The target is a toprim domain-containing protein from Bacillota, possibly a single domain of the full protein, and the binder is a nanobody (VHH).

Target sequence: LIAQDKRNNVVFKWREHGGKGKVIGADRQGTASIKNKRGSFKQVLPNNNPHTGFSVDVGRPNKIHFFESPIDLLSYWSIQENQLQNTRLISMNGLKPKTVAQSYIEARKEGLSIKEMVLAVDNDQGGKEFIDKMNQIVNADLIRADIPKGAKDWNEELKKNGKSIQPVASRLRNKQTEQELSMNG

Starting nanobody: QVQLVETGGGLVQPGGSLRLSCTASGFTISGYLMNWVRQAPGKGLEWLSSILEKIDLILYADSVKGRFTISRDNAKNTLYLQMNSLQPDDTAVYFCAKQLKFFGIGSYDYWGQGTQVTVSS

A model of the two together, with the target as the first chain:
Amino acid sequence: LIAQDKRNNVVFKWREHGGKGKVIGADRQGTASIKNKRGSFKQVLPNNNPHTGFSVDVGRPNKIHFFESPIDLLSYWSIQENQLQNTRLISMNGLKPKTVAQSYIEARKEGLSIKEMVLAVDNDQGGKEFIDKMNQIVNADLIRADIPKGAKDWNEELKKNGKSIQPVASRLRNKQTEQELSMNG
Amino acid sequence: QVQLVETGGGLVQPGGSLRLSCTASGFTISGYLMNWVRQAPGKGLEWLSSILEKIDLILYADSVKGRFTISRDNAKNTLYLQMNSLQPDDTAVYFCAKQLKFFGIGSYDYWGQGTQVTVSS
């Protein structure tokens, strides 16, 4: 059992670069529904663990998605919109197997029942080698890849779909609380 | 044939230290997730620490973090557990265990007979 010991459950505030104020999390899952249900809230929390980097929770996670950068993370979220539910999105800031392992352990310590780890890395040689490496060390029932089909990375894939990250970035900025944000969608 | 042999247990006074060794044969420890677990009298298994060289991962249970150190010597194919600041509730049989893949936590493929550690005045 992983208790909700706040000293052991690392919840970091995400800090936006470039002189803007802080942006706190995102809607947990269709957070419009949370605002329609008083006293009920699906939580999207920015999380900056020294071992995991930038992260966003969409709903109560039962899976984790891993990205090479925060822009890839936001791009993936922008592509998925309301289709993305119950997941923790994590930027590894590179290709870091240790971050995958540690993120799983930390989620289990938080009491989350993680059923799937999704490697949403770039569609290039580095990403393919990373996927191969992770498949050697992680149970196949727990891990899969989800790479962009029509572009090298998720940001380029987003641009090909004629979309931008501004809607999800704005949702993160518009939630002025340190620990609450709207969910994907 | 896969074997794991733990050594280094014994009787130690509170506050004392011990180093446990686990020598592996039939496989190379650097290729696998290696674990230390213990079982106190009348209790279930308690995971203590893990090491996976491929990704430079070292993990500790909160109960031993800061007091125990996992390490390995690949030339000797041996896993170590350095235990400092031992207290009576560390009394247990200590096992090393091989695990095929990460995230099958608690699914140990092989483990040894264990070594007894007794912390008492």
């Amino acid at each position: 059992l992983i208790a909700q010991d706040k000293r052991n459950n690392v919840v970091f505030k995400w800090r936006e670069h470039g002189g803007k104020g802080k942006v706190i999390g995102a809607d947990r899952q269709g957070t419009a529904s949370i605002k329609n249900k008083r006293g009920s809230f699906k939580q999207v929390l920015p999380n900056n663990n020294p071992h995991t980097g930038f992260s966003v929770d969409v709903g109560r996670p039962n899976k984790i998605h891993f990205f090479e950068s925060p822009i890839d993370l936001l791009s993936y979220w922008s592509i998925q919109e309301n289709q993305l539910q119950n997941t923790r999105l994590i930027s590894m800031n590179g290709l870091k197997p240790k971050t995958v392992a540690q993120s799983y352990i930390e989620a289990r310590k938080e009491g989350l029942s993680i059923k799937e780890m999704v490697l949403a890395v770039d569609n290039d040689q580095g990403g393919k080698e990373f996927i191969d490496k992770m498949n050697q060390i992680v149970n196949a029932d727990l891990i899969r890849a989800d790479i962009p089909k029509g572009a090298k990375d998720w940001n380029e894939e987003l641009k090909k779909n004629g979309k931008s990250i501004q809607p999800v970035a704005s949702r993160l900025r518009n939630k002025q609380t340190e620990q609450e944000l709207s969910m994907n969608g | 044939q896969v074997q794991l042999v733990e050594t280094g247990g014994g009787l130690v006074q509170p506050g004392g230290s011990l180093r446990l060794s686990c020598t592996a044969s039939g496989f190379t420890i650097s290729g696998y997730l290696m674990n230390w677990v213990r079982q106190a009298p009348g209790k279930g298994l308690e995971w203590l620490s893990s090491i996976l060289e491929k990704i430079d991962l070292i993990l500790y249970a909160d109960s031993v973090k800061g007091r125990f150190t996992i390490s390995r010597d690949n030339a000797k194919n041996t896993l170590y557990l350095q235990m400092n600041s031992l207290q009576p509730d560390d009394t247990a049989v200590y096992f090393c265990a091989k695990q095929l893949k990460f995230f099958g936590i608690g699914s140990y493929d092989y483990w040894g007979q264990g070594t007894q550690v007794t912390v008492s005045s």

The site spans two helical stretches of the target, Pro97 to Lys109 and Lys133 to Ile137, along with the loop residues Val138 and Asn139 and nearby Met117 and Leu142. Numbering is sequential along each chain and follows no antibody scheme. All structures and effects on binding are computational judgments of a modelled interface, and none is measured.

Each candidate changes nanobody residues in the incumbent, the best design so far, which is initially the starting nanobody.

## Candidate 1

Ile55Arg in CDR2 with Phe102Tyr in CDR3 is predicted to be deleterious. The pair adds a positive charge and a hydroxyl to hydrophobic positions. Neither this candidate nor the starting nanobody is placed reliably on the target, so contacts cannot explain the result.

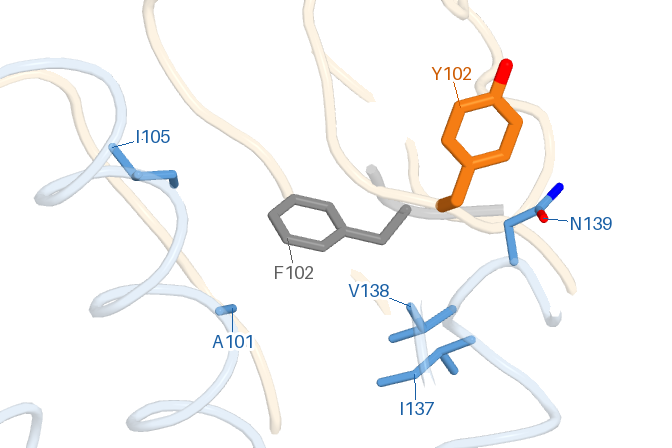
Phe102Tyr near target Ile105, Ile137 and Val138, with the old side chain gray, the new one orange and target residues blue. Throughout, dashed lines are the polar contacts of just the one model drawn; the text follows the consensus of the predictions, so the two can differ.

## Candidate 2

Asp56Trp in CDR2 and Lys101Gln in CDR3 come out behind in the prediction. Two charged side chains give way to a bulky ring and a neutral amide, with no dependable pose to interpret.

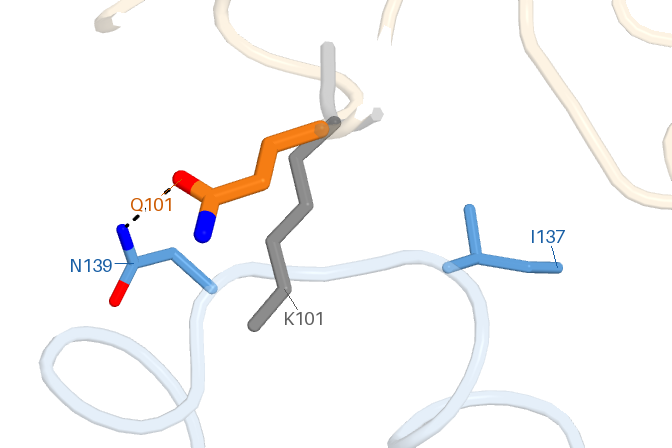
Lys101Gln near target Ile137 and Asn139, with the old binder laid onto the new pose.

## Candidate 3

Ile55Glu with Phe103Met is predicted to destabilize the complex. CDR2 gains an acid and CDR3 trades a ring for a flexible chain, but the binding geometry remains uncertain.

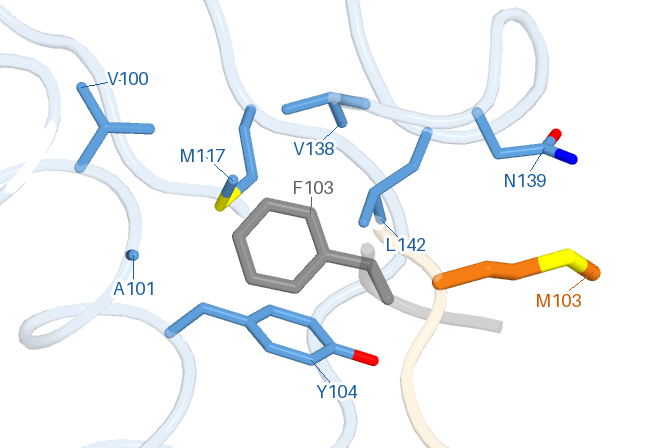
Phe103Met among target Ala101, Tyr104, Met117 and Leu142.

## Candidate 4

Pairing Ile55Met with Phe103Val puts the design behind in the prediction. Both positions stay hydrophobic while changing shape, and no reliable contacts show why this costs anything.

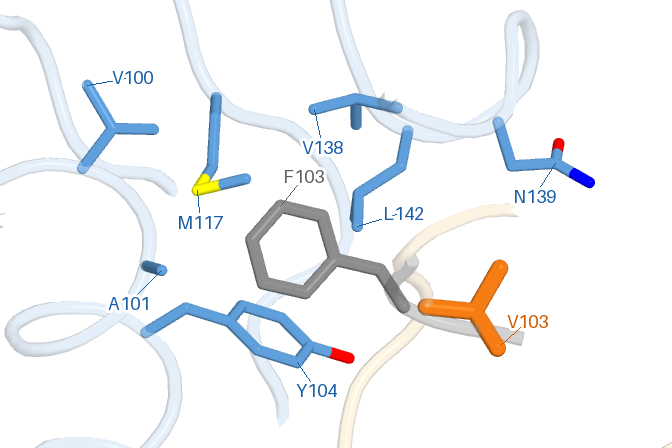
Phe103Val beside target Tyr104, Met117, Val138 and Leu142.

## Candidate 5

Ile55Met and Lys101Leu together are predicted to be deleterious. Leucine removes a positive charge from CDR3, and the pose is again unresolved. The starting nanobody remains the incumbent.

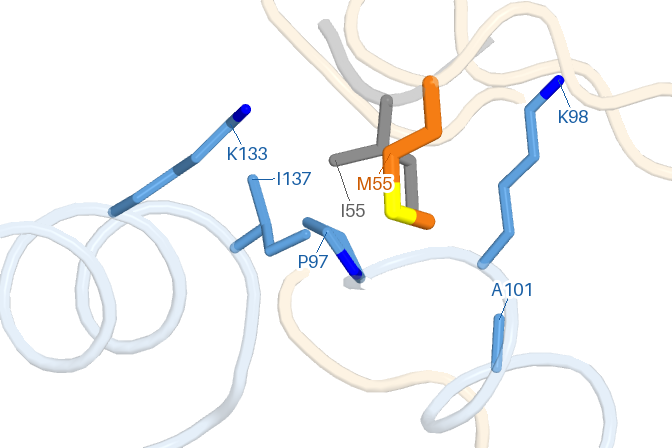
Ile55Met near target Pro97, Lys98, Lys133 and Ile137.

## Candidate 6

Lys54Arg in CDR2 and Phe102Leu in CDR3 come out far ahead in the prediction, and both are carried forward.

The nanobody now has a well-defined pose. Its Arg54 hydrogen-bonds to target Gln136 and makes a backbone hydrogen bond with target Lys133. Its Leu102 rests against target Val138 and forms backbone-to-backbone hydrogen bonds with target Ile137 and Asn139. The smaller leucine may let the two main chains pair closely, although neither change is tested alone.

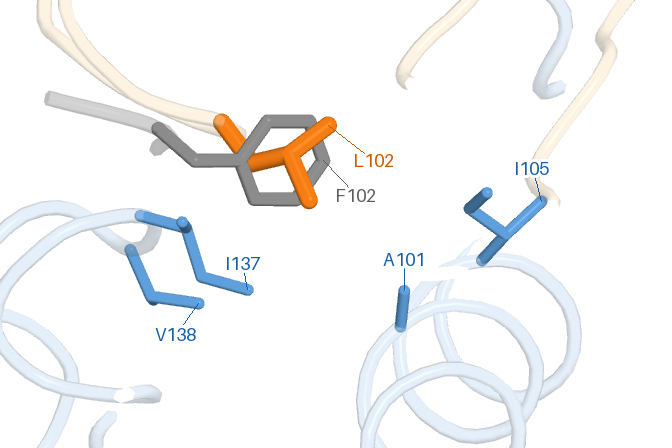
Phe102Leu beside target Ala101, Ile105, Ile137 and Val138.

## Candidate 7

Leu52Asp and Arg54Gln, both in CDR2, are predicted to destabilize the complex severely. In the incumbent, Leu52 lies against target Ile137, and Arg54 bonds to target Lys133 and Gln136. The candidate has no trustworthy pose. Burying an acid against isoleucine is plausibly costly, and the shorter glutamine may not reproduce arginine's bonding.

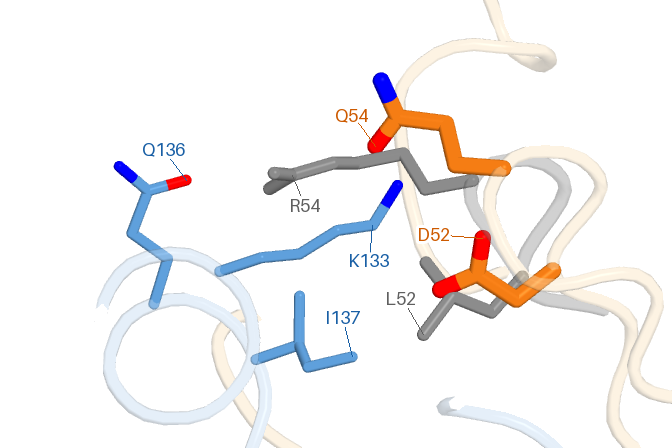
Arg54Gln and Leu52Asp near target Lys133, Gln136 and Ile137.

## Candidate 8

With Asp56Glu and Leu102Phe, the design falls far behind in the prediction. Asp56 has a backbone hydrogen bond with target Lys98, which Glu56 only grazes. Phe102 reaches target Ile105 and keeps the backbone pairing with target Ile137, but loses that with Asn139.

As the pose shifts, nanobody Arg54 loses its bond to target Lys133, and nanobody Phe103 leaves target Ile105. The restored ring may be displacing its neighbour.

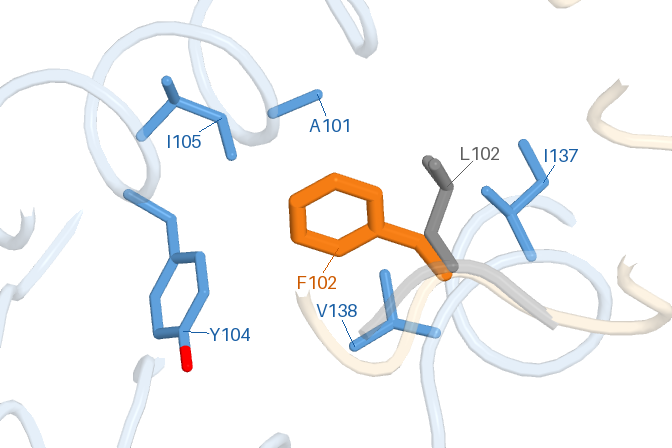
Leu102Phe among target Tyr104, Ile105, Ile137 and Val138.

## Candidate 9

Ile55Thr plus Lys101Thr is predicted to be strongly deleterious. The incumbent's Ile55 sits against target Pro97 and Ile137. Its Lys101 runs along target Gln136 to Asn139 and hydrogen-bonds to the backbone of target Asn135. The candidate cannot be placed with confidence. Threonine may be too polar for the first role and too short for the second.

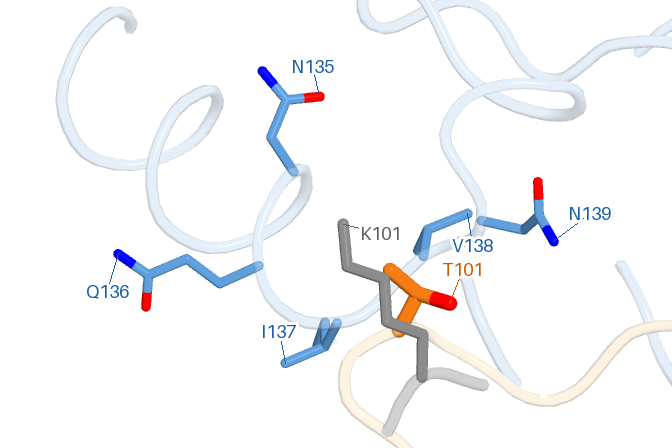
Lys101Thr alongside target Asn135 to Asn139.

## Candidate 10

The prediction puts Lys101Ser with Phe103Gln far behind. In the incumbent, Phe103 nestles among target Ala101, Tyr104, Ile105, Met117 and Leu142, with a backbone hydrogen bond to target Asn139. No reliable pose survives the changes. Glutamine probably suits this hydrophobic patch poorly, while serine lacks lysine's reach.

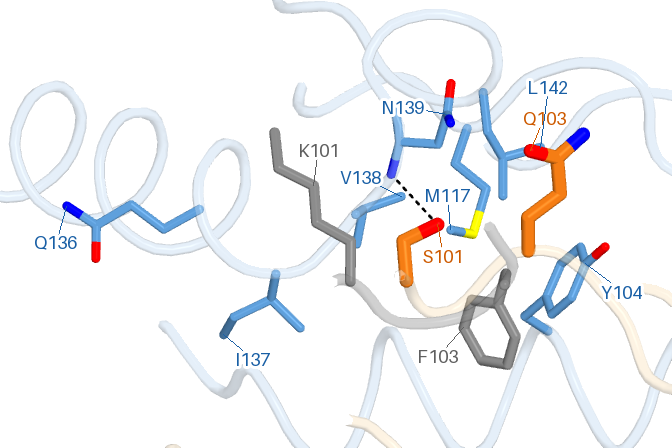
Phe103Gln and Lys101Ser near target Tyr104, Gln136, Asn139 and Leu142.

## Candidate 11

Leu57His in CDR2 with Phe103Met is predicted to destabilize the complex greatly. The incumbent's Leu57 contacts target Ala101 and Gln102, next to the patch under nanobody Phe103. The new contacts are uncertain, but histidine's polarity or methionine's lack of a broad, rigid face could loosen this packing.

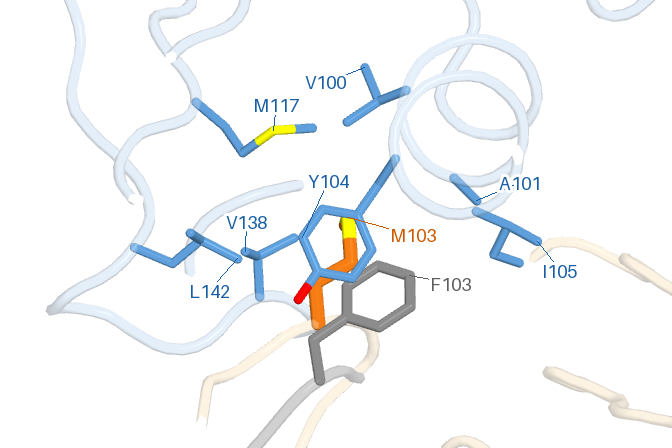
Phe103Met among target Ala101, Tyr104, Ile105 and Leu142.

## Candidate 12

Leu102Asn and Phe103Val come out far behind in the prediction. They replace the residues that pair with the target loop and cover the hydrophobic patch, and the pose becomes unreliable. Asparagine may compete for backbone hydrogen bonds, and valine is probably too small to stand in for the ring.

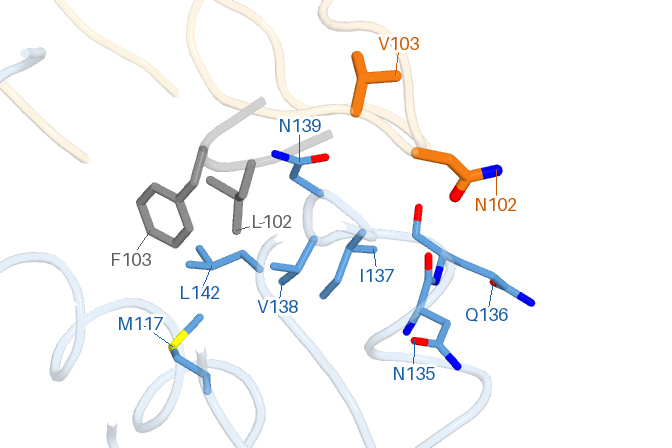
Phe103Val and Leu102Asn near target Ile137, Val138 and Leu142, with the variant laid onto the earlier design's pose.

## Candidate 13

Combining Leu59Phe in CDR2 with Leu102Pro is predicted to be highly deleterious. The incumbent's Leu59 touches target Ile105, and its Leu102 pairs with the target backbone, whereas the candidate finds no convincing pose. Proline has no backbone NH to donate, which likely disrupts the pairing, and the larger Phe59 may crowd the helix.

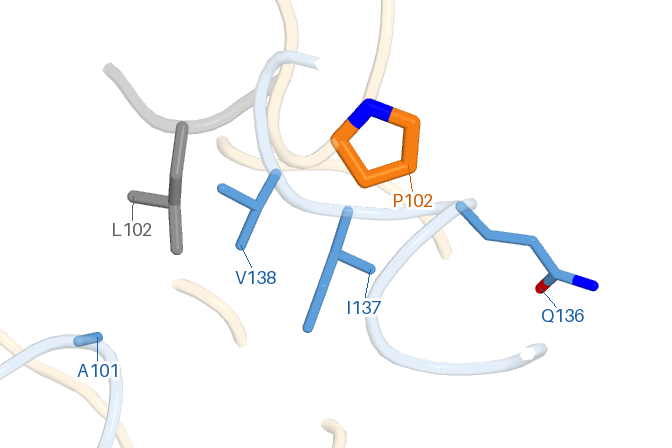
Leu102Pro near target Gln136, Ile137 and Val138, with the variant laid onto the earlier design's pose.

## Candidate 14

Gly104Gln and Ile105Pro in the nanobody's CDR3 are predicted to be beneficial, and this candidate becomes the incumbent. Gln104 packs against target Asn139, which glycine only brushes. Pro105, like the isoleucine it replaces, hardly meets that residue.

In the shifted pose, framework Asp62 gains a salt bridge with target Lys109, while nanobody Arg54 loses its bond to target Lys133. Removing a glycine and adding a proline may also stiffen CDR3 in a useful shape.

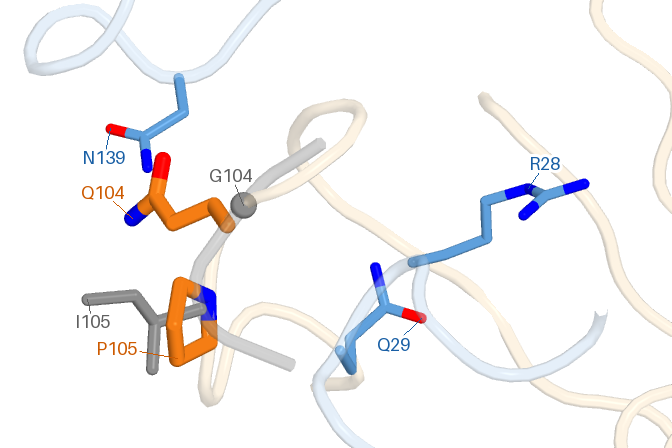
Gly104Gln and Ile105Pro near target Arg28, Gln29 and Asn139, with the old binder laid onto the new pose.

## Candidate 15

Phe103Leu with Gln104Gly lands far behind in the prediction. The incumbent's Phe103 covers target Ala101, Tyr104, Ile105 and Leu142, and its Gln104 leans on target Asn139. The candidate's placement is uncertain. Leucine may fill the patch less completely, and glycine has no side chain to offer.

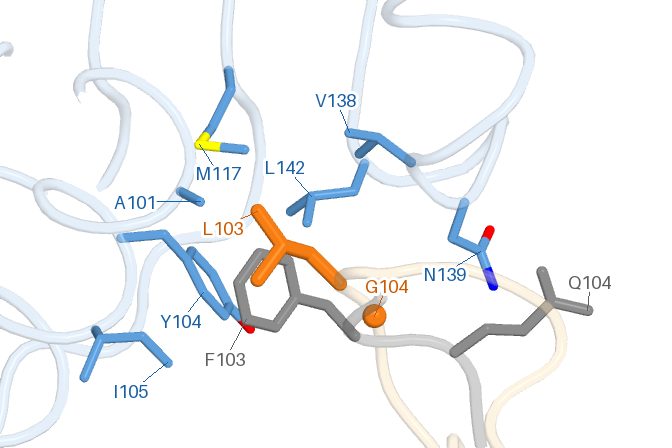
Phe103Leu and Gln104Gly near target Tyr104, Ile105, Asn139 and Leu142.

## Candidate 16

Gln104Asn and Tyr108Phe in CDR3 are predicted to be about neutral, so the incumbent stays. Asn104 still packs against target Asn139, suggesting that either amide serves, and neither ring at nanobody position 108 makes steady target contact.

The pose moves, bringing nanobody Leu57 onto target Ala101. That gain may be offset as nanobody Lys65 approaches the like charge of target Lys109 and nanobody Lys101 leaves target Asn139.

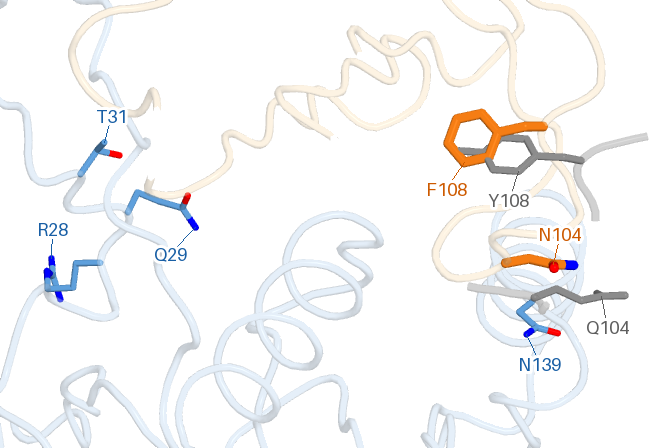
Tyr108Phe and Gln104Asn with target Arg28, Gln29, Thr31 and Asn139.

## Candidate 17

Arg54Ile with Gln104Gly is predicted to destabilize the complex sharply. The incumbent's Arg54 only skims target Gln136 and Ile137, whereas Ile54 makes a backbone hydrogen bond with target Lys133. Nanobody Leu57 also gains contact with target Ala101 as the pose shifts.

The losses seem to weigh more. Gly104 scarcely reaches target Asn139, nanobody Phe103 loses its backbone bond to that residue, and the salt bridge from nanobody Asp62 to target Lys109 breaks.

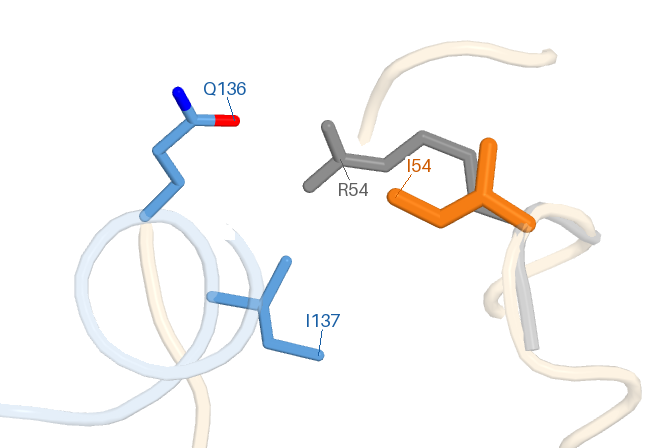
Arg54Ile beside target Gln136 and Ile137.

## Candidate 18

Ile55Val and Leu57Phe in CDR2 come out ahead in the prediction, and both are kept. Val55 retains contact with target Ile137 and exchanges target Pro97 for Lys133. Where Leu57 meets target Lys98, Phe57 spans target Pro97, Ala101 and Ile137. The smaller valine may make room for a ring that bridges both helices.

The adjusted pose brings framework Trp47 against target Ile105 and nanobody Leu52 against target Gln136. In exchange, nanobody Lys101 leaves target Ile137, and nanobody Asp62 nears the like charge of target Glu106.

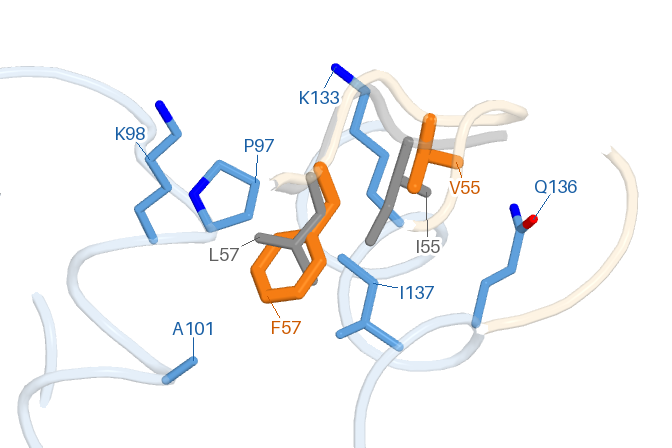
Ile55Val and Leu57Phe near target Pro97, Ala101, Lys133 and Ile137, with the old binder laid onto the new pose.

## The final design and what the predictions favor

Candidate 18 is the best overall, with a confidently modelled interface and a large predicted advantage over the start. It carries Lys54Arg, Ile55Val, Leu57Phe, Phe102Leu, Gly104Gln and Ile105Pro.

Final nanobody: QVQLVETGGGLVQPGGSLRLSCTASGFTISGYLMNWVRQAPGKGLEWLSSILERVDFILYADSVKGRFTISRDNAKNTLYLQMNSLQPDDTAVYFCAKQLKLFQPGSYDYWGQGTQVTVSS

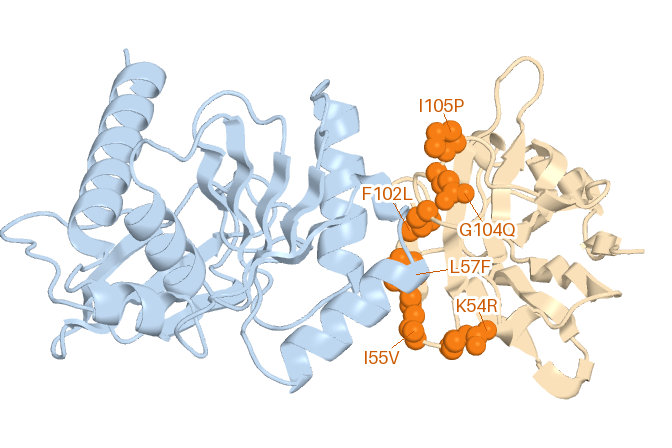
The final complex, with the target pale blue, the binder pale orange and side chains that differ from the start as orange spheres.

Because the changes come in pairs, preferences at single positions are inferences. In CDR3, the predictions favor a long Lys101 lying along the target loop, a leucine at 102 whose backbone pairs with target Ile137 and Asn139, and an aromatic Phe103 on the hydrophobic patch around target Tyr104 and Leu142. An amide side chain at nanobody 104, followed by proline, suits the area by target Asn139.

In CDR2, they favor hydrophobic Leu52, Val55 and Phe57 gathered around target Ile137. Arg54 is retained, though it is not a main contact in the final model. The framework contributes Trp47 against target Ile105 and an acidic Asp62 opposite target Lys109.

On the nanobody, the predictions argue against polar replacements at 52, 55 and 57, short side chains at 101, an aromatic residue, asparagine or proline at 102, and a return to glycine at 104. Every candidate that replaces Phe103 falls behind in the prediction, even when the replacement is hydrophobic.